A nanobody against the putative HTH-type transcriptional regulator YbaQ

Target, bacterial YbaQ: MLPTHRKPTLPGKILLEEFLEPLGISQSAFAAHLGGSWTQPKLSAIIHGKRSITEQIALDFSDALGMSPEFWLGLQSDVHLWEASQNRTKISRIRLPLTGRRTAKNHKTISI

Starting nanobody: EVQLVESGGGVVQPGGSLRLSCAASGFTSSIILMEWYRQAAGIERELIASIFLKGTTKYVDSVKGRFTISRDNSENTMYLQMNSLRAEDTGLYYCASMTAYLEGEVIVNQLYWGQGTLVTVSS

Predicted starting complex, target first:
């Protein structure tokens, strides 16, 4: 079975199961470390998929846990794209008239 | 000493299969993430698959459905099963691993690389 049809793993599940649990860090301790406006209920909402990872959240997780902010945002984007793809009508690829003089190359030329 | 040693590369015909291994030794911290990268001639090294400690996987679109990453945490060894190989899969395949540990209250990440194993897909 092709993995491209599976719902992506929630970012909060990655946070909990791959970072917090193996490091022995509780949700309350992590929220306290993050400080500022962070609370355990806010963190729990992210873990359970009720709150999306925003750019600010991704920066905070990157500061605290490592990985890049792009890593954290990418996990969230994968879920959003998968969800959006489930309830849409596919738009047809643009076609140019045969009388067009446009020549487009879709291949990337490999260089040094 | 920390080492990542890839093996299993070789020459194979299009449509063929190979299984790569990456053996990790000398690590004193948990390896939270292991990854395979590949580098074709004239192209930047690209991430192709990742696997976390608890078994969560991610793949780049070009290998989904053809490649399967797995890991054996008891031996700190990662595998890449490559099926339906294509000429464009030719390249040097690198293992990477990331550790995370607490130094006081600060989480420290360290990234390690192997030396690579060559895969050639040719007709």
């Amino acid at each position: 079975m092709l993995p491209t049809h599976r719902k992506p793993t929630l970012p909060g599940k990655i946070l909990l199961e791959e970072f917090l649990e193996p490091l022995g860090i509780s949700q309350s301790a992590f929220a306290a470390h993050l400080g500022g406006s962070w609370t355990q209920p806010k963190l729990s909402a992210i873990i359970h998929g009720k709150r999306s990872i925003t750019e600010q959240i991704a920066l905070d997780f990157s500061d605290a846990l490592g990985m890049s902010p792009e890593f954290w945002l990418g996990l969230q984007s994968d879920v959003h794209l998968w969800e959006a793809s489930q309830n849409r009508t596919k738009i047809s690829r643009i076609r140019l008239p045969l009388t067009g003089r446009r020549t487009a190359k879709n291949h990337k030329t490999i260089s040094i | 000493e920390v080492q990542l040693v890839e093996s299993g590369g070789g020459v194979v015909q299009p449509g063929g299969s190979l299984r790569l291994s990456c053996a990790a030794s000398g690590f004193t911290s948990s390896i939270i993430l292991m990854e395979w990268y590949r580098q074709a001639a004239g192209i930047e090294r690209e991430l192709i698959a990742s696997i976390f400690l608890k078994g969560t996987t991610k793949y780049v679109d070009s290998v989904k459905g053809r490649f399967t990453i797995s890991r054996d945490n008891s031996e700190n060894t990662m595998y890449l099963q490559m099926n339906s190989l294509r000429a464009e899969d030719t390249g040097l395949y690198y293992c990477a691993s990331m550790t995370a540990y607490l130094e006081g209250e600060v989480i420290v990440n360290q990234l390690y690389w192997g030396q690579g194993t060559l895969v050639t897909v040719s007709s």

The site was a largely helical surface with a hydrophobic patch (target I14, F19, L23, L65, M67, F71 and L75) and several acidic residues (E18, E21 and D78). The nanobody's CDR1 met F19, CDR2 covered the area around I14, E18 and D78, and CDR3 lay against L23 and the L65 to M67 stretch. Numbering is sequential along each chain and follows no antibody scheme. Nothing was tested at the bench; all structures and binding effects are model predictions.

1. The first candidate changed L to I at position 102 in CDR3. Its predicted interaction was about as strong as that of the starting sequence, which remained the working design. Binder L102 had only grazed target L23, whereas I102 rested against target I25. Trading one small hydrophobic contact for another apparently made little difference.

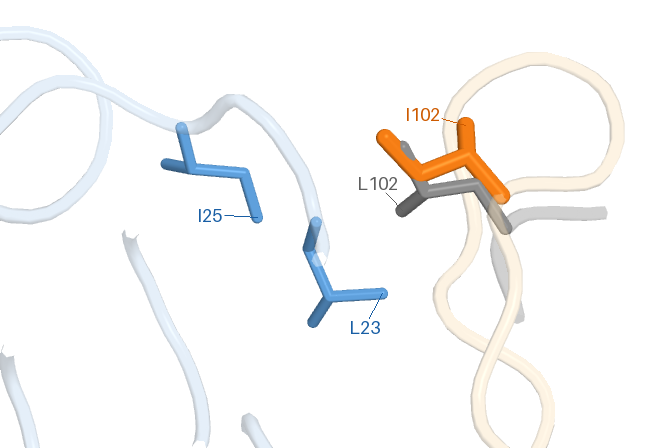
L to I at position 102 near target L23 and I25, with the old side chain gray, the new one orange and target residues blue. These views use one predicted model apiece and draw its polar contacts as dashes; the description keeps to bonds found in a majority of the models.

2. Changing N to D at position 109 in CDR3 was predicted to reduce affinity, and the change was dropped. Binder N109 had hydrogen bonded to the backbone of target L65 and G66, while D109 could not be placed reliably. Aspartate has a similar shape but adds a charge and lacks the amide's hydrogen bond donor, which may suit this stretch of backbone poorly.

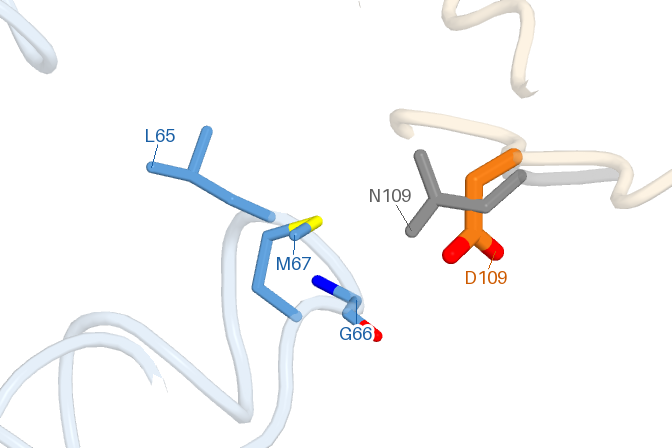
N to D at position 109, beside target L65, G66 and M67.

3. The binder bearing L to K at position 53 and T to S at position 56, both in CDR2, outperformed the working design in the model and replaced it. Binder T56 had leaned on target T9 and I14; S56 kept the T9 contact and added a hydrogen bond to it. Binder L53 had made a backbone hydrogen bond with target E18, which K53 hardly reached, and binder K54 lost its salt bridge to target E21. The new bond may have outweighed those losses, but neither change was tried alone.

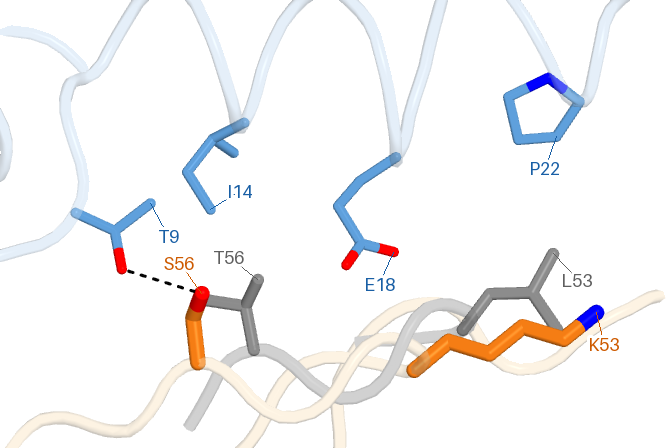
T to S at position 56 and L to K at position 53, with target T9, I14, E18 and P22.

4. Judged against the new working design, S to V at position 56 plus N to S at position 109 diminished predicted binding, and neither was kept. Binder S56 had hydrogen bonded to target T9, and N109 to the backbone of target L65 and M67. The new contacts were uncertain, but valine has no hydroxyl and serine has less reach than asparagine, so either could have contributed.

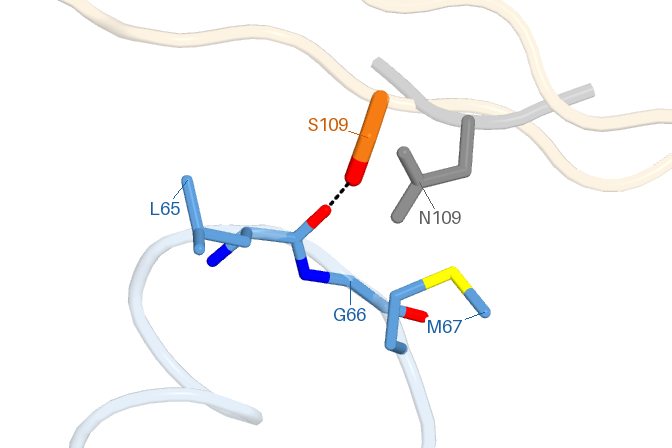
N to S at position 109, with target L65, G66 and M67.

5. With F to H at position 52 in CDR2, the modelled interaction lost a great deal of strength, so phenylalanine stayed. Its ring had nestled against target I14, E18 and F71. No dependable arrangement emerged for H52, but a smaller, more polar ring is probably a poor substitute on this mostly hydrophobic surface.

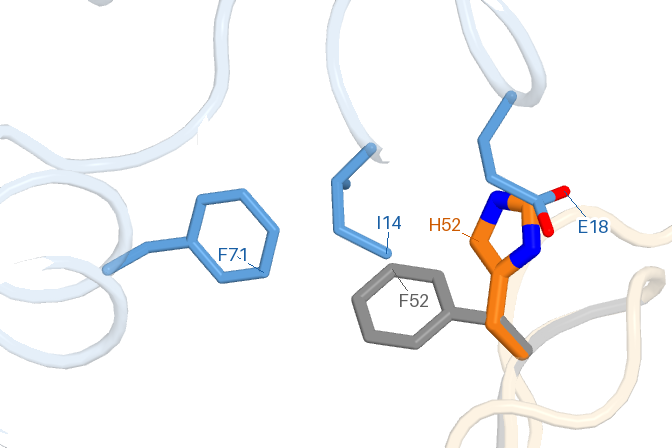
F to H at position 52, overlaid on the earlier design's pose, with target I14, E18 and F71.

6. L to F at position 33 in CDR1, together with K to Y at position 58 in CDR2, sharply reduced computed affinity and was set aside. Binder L33 had lightly brushed target M67 and F71, and K58 had formed a salt bridge with target D78. Neither replacement could be located with confidence. Losing the positive charge is one plausible cause, and crowding at position 33 is another.

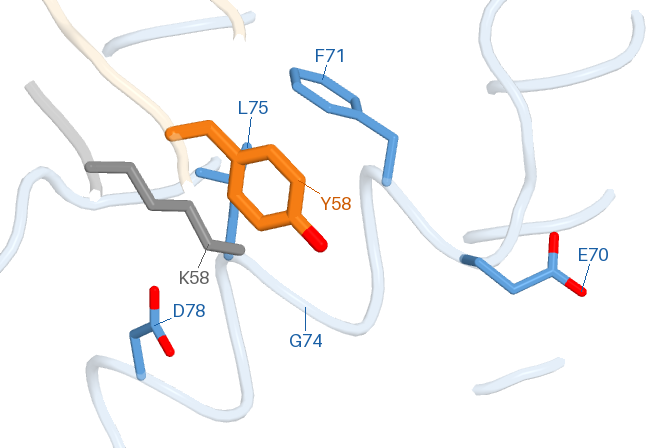
K to Y at position 58, with target F71, G74, L75 and D78.

7. The candidate carrying A to W at position 100 and N to T at position 109, both in CDR3, was predicted to underperform the working design and went no further. Binder A100 had scarcely reached target L23, while W100 lay against P22 and L23. Binder K54 also regained its salt bridge to target E21. However, T109 only skimmed target L65 and G66, and losing asparagine's hydrogen bonds may have cost more than those gains returned.

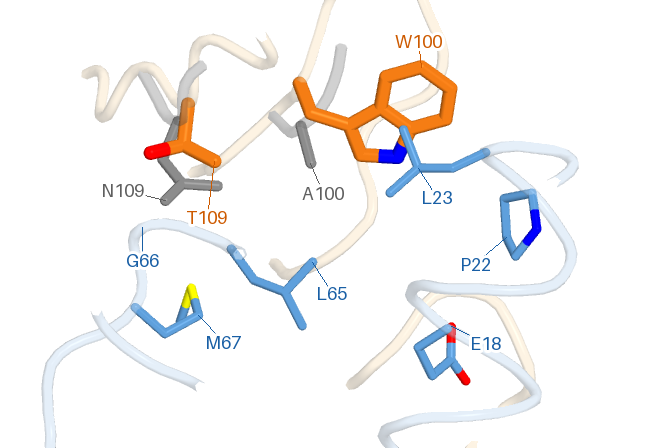
N to T at position 109 and A to W at position 100, with target P22, L23, L65, G66 and M67.

8. L to N at position 33 with N to G at position 109 conferred much weaker predicted binding, leaving the working design in place. The new geometry was unresolved. Glycine has no side chain to bond with the target backbone as N109 had, and N33 made a position near target M67 and F71 polar, so both changes were suspect.

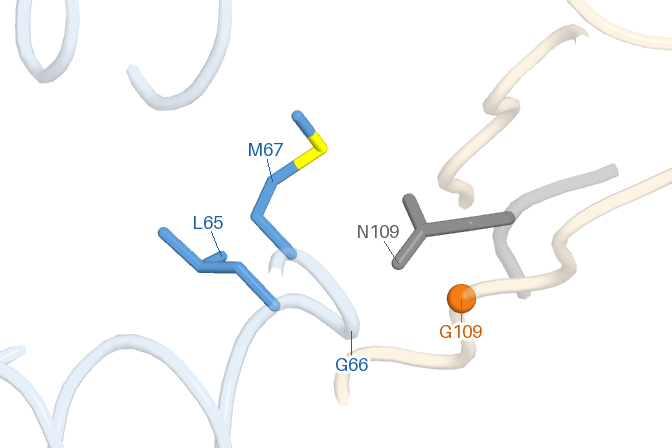
N to G at position 109, near target L65, G66 and M67.

9. After K to V at position 58 and N to I at position 109, the computed interaction was far weaker, and the pair was discarded. The model gave no trustworthy placement. Chemically, these hydrocarbon side chains can provide neither the salt bridge to target D78 nor the hydrogen bonds to target L65 and M67, which may explain the drop.

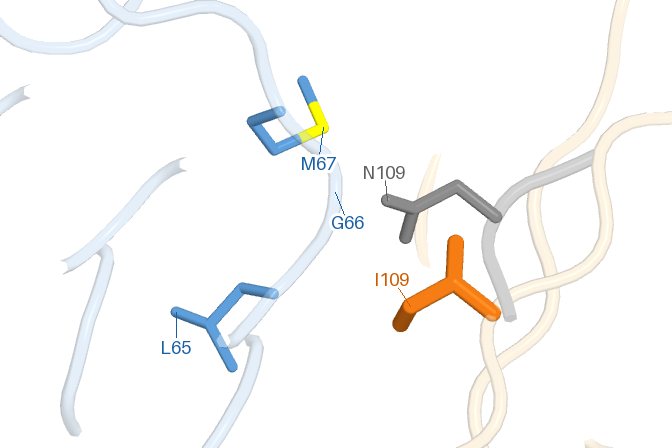
N to I at position 109, alongside target L65, G66 and M67.

10. On its own, N to Y at position 109 lowered predicted affinity and was not adopted. Binder Y109 spread over target L65, G66 and M67, keeping a hydrogen bond to the L65 backbone but not to M67, and the salt bridge from binder K54 to target E21 returned. Broader contact seemingly did not make up for the fit of a compact amide.

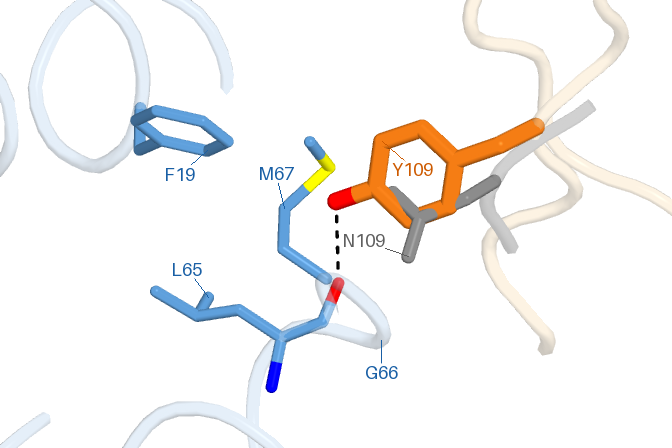
N to Y at position 109, with target F19, L65, G66 and M67.

11. The binder with K to H at position 58 and E to K at position 105 in CDR3 fell far short of the working design in the model and was rejected. Binder E105 had made no consistent target contact, and neither new residue had a clear placement. Histidine is shorter than lysine and usually uncharged, so weaker pairing with target D78 is plausible, though an effect from K105 cannot be excluded.

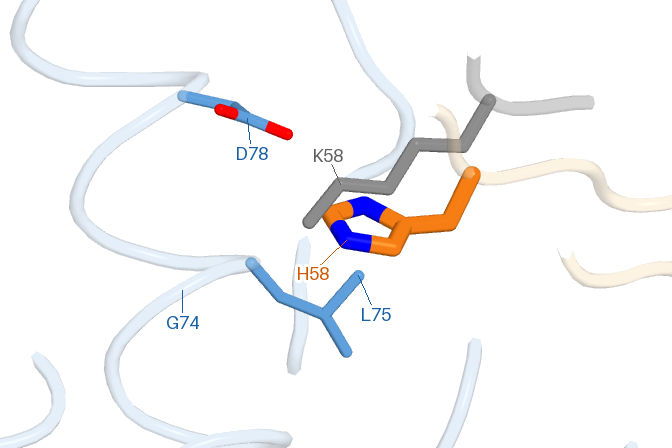
K to H at position 58, with target G74, L75 and D78.

12. Relative to the working design, F to S at position 52 plus S to G at position 56 greatly diminished expected binding, and both were abandoned. The resulting contacts were unclear, but the pair removed the ring that had met target I14, E18 and F71 and the hydroxyl beside target T9. The result was consistent with a need for hydrophobic bulk at position 52.

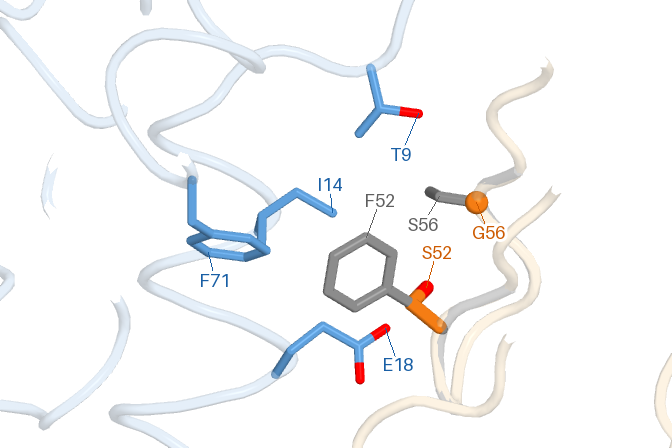
F to S at position 52 and S to G at position 56, overlaid on the earlier design's pose, with target T9, I14, E18 and F71.

13. With M to H at position 98 in CDR3, the predicted interaction gained strength, and this candidate became the working design. Both side chains sat against target M67, and binder N109 actually lost its hydrogen bond to the M67 backbone. The contacts do not explain the gain.

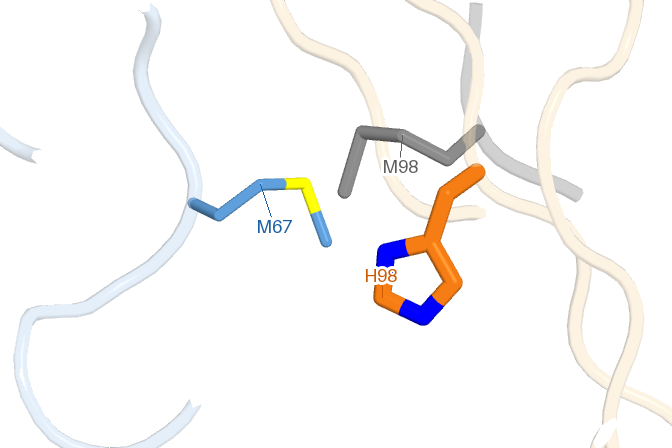
M to H at position 98, next to target M67.

14. S to Q at position 56 with K to S at position 58 cut modelled affinity severely and was not carried forward. Neither side chain could be positioned reliably. Serine cannot reproduce lysine's salt bridge with target D78, and glutamine may be too long to bond with target T9 as S56 had.

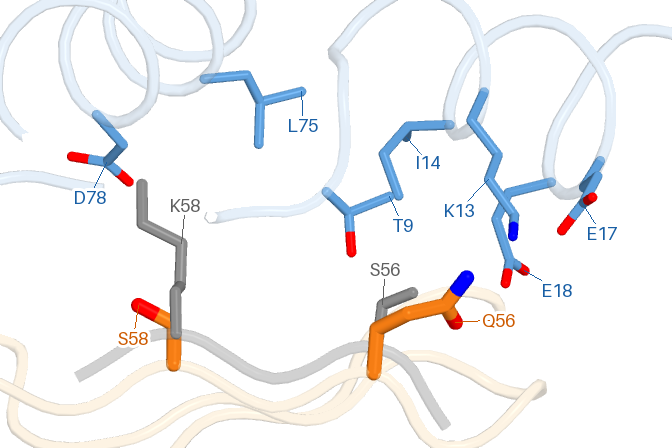
S to Q at position 56 and K to S at position 58, with target residues including T9, I14, L75 and D78.

15. The binder bearing I to V at position 32 in CDR1 and L to Y at position 102 was predicted to outperform the working design and took its place. Binder I32 had contacted target F19, while V32 met both E18 and F19. Where L102 had made only glancing contact with target L23, Y102 pressed against it and hydrogen bonded to its backbone. Binder N109 also recovered its bond to target M67. Either change, or both, could have improved the fit.

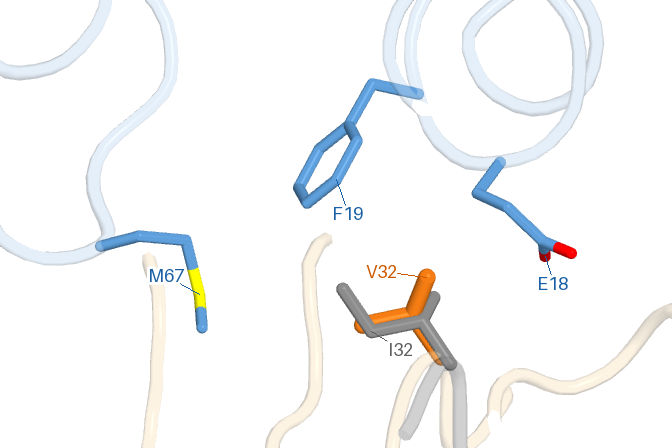
I to V at position 32, with target E18, F19 and M67.

16. Judged against that design, Y to F at position 102 left predicted binding about the same, so tyrosine was retained. Binder F102 lacked the backbone hydrogen bond but touched target I25 as well as L23, while binder I107 lost its contact with L23. The hydroxyl therefore appeared dispensable, perhaps because the ring's new packing compensated.

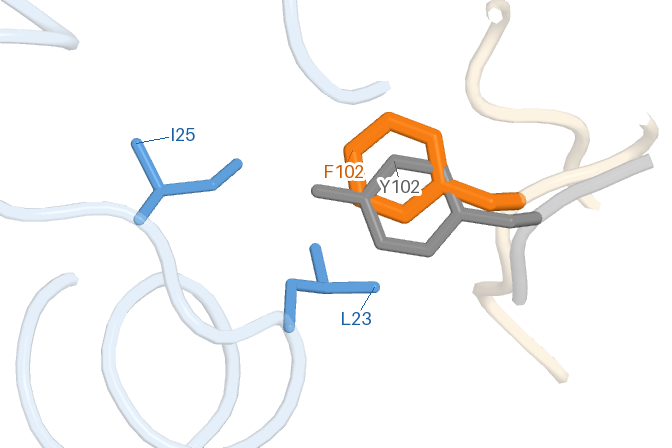
Y to F at position 102, with target L23 and I25.

The best design overall was candidate 15, with far better predicted binding than the start. It carried I to V at position 32, L to K at position 53, T to S at position 56, M to H at position 98 and L to Y at position 102.

Final nanobody: EVQLVESGGGVVQPGGSLRLSCAASGFTSSIVLMEWYRQAAGIERELIASIFKKGSTKYVDSVKGRFTISRDNSENTMYLQMNSLRAEDTGLYYCASHTAYYEGEVIVNQLYWGQGTLVTVSS

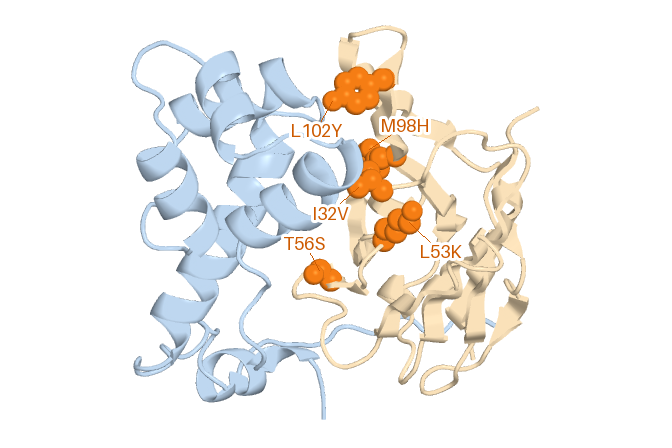
The whole final complex, with the target pale blue, the binder pale orange and side chains that differ from the start as orange spheres.

For this target, the predictions favored a hydrophobic center with specific polar contacts around it. The clearest preferences were phenylalanine at binder position 52, against target I14, E18, F71 and L75, and asparagine at 109, bonded to the target backbone around L65 to M67. Lysine at 58, opposite target D78, and leucine at 33, against target F71, also looked important, although they were only replaced alongside other changes. Binder K54 paired with target E21 in the final complex, but that bridge came and went without tracking the outcomes.

The favored design also had a small hydroxyl side chain at 56 for target T9, histidine at 98 on target M67, valine at 32 by target F19 and an aromatic ring at 102 on target L23. Of these, only histidine's benefit was isolated. The predictions argued against a smaller, polar residue at 52, against giving up the positive charge at 58, and against replacing the amide at 109, even with a side chain that covered more surface.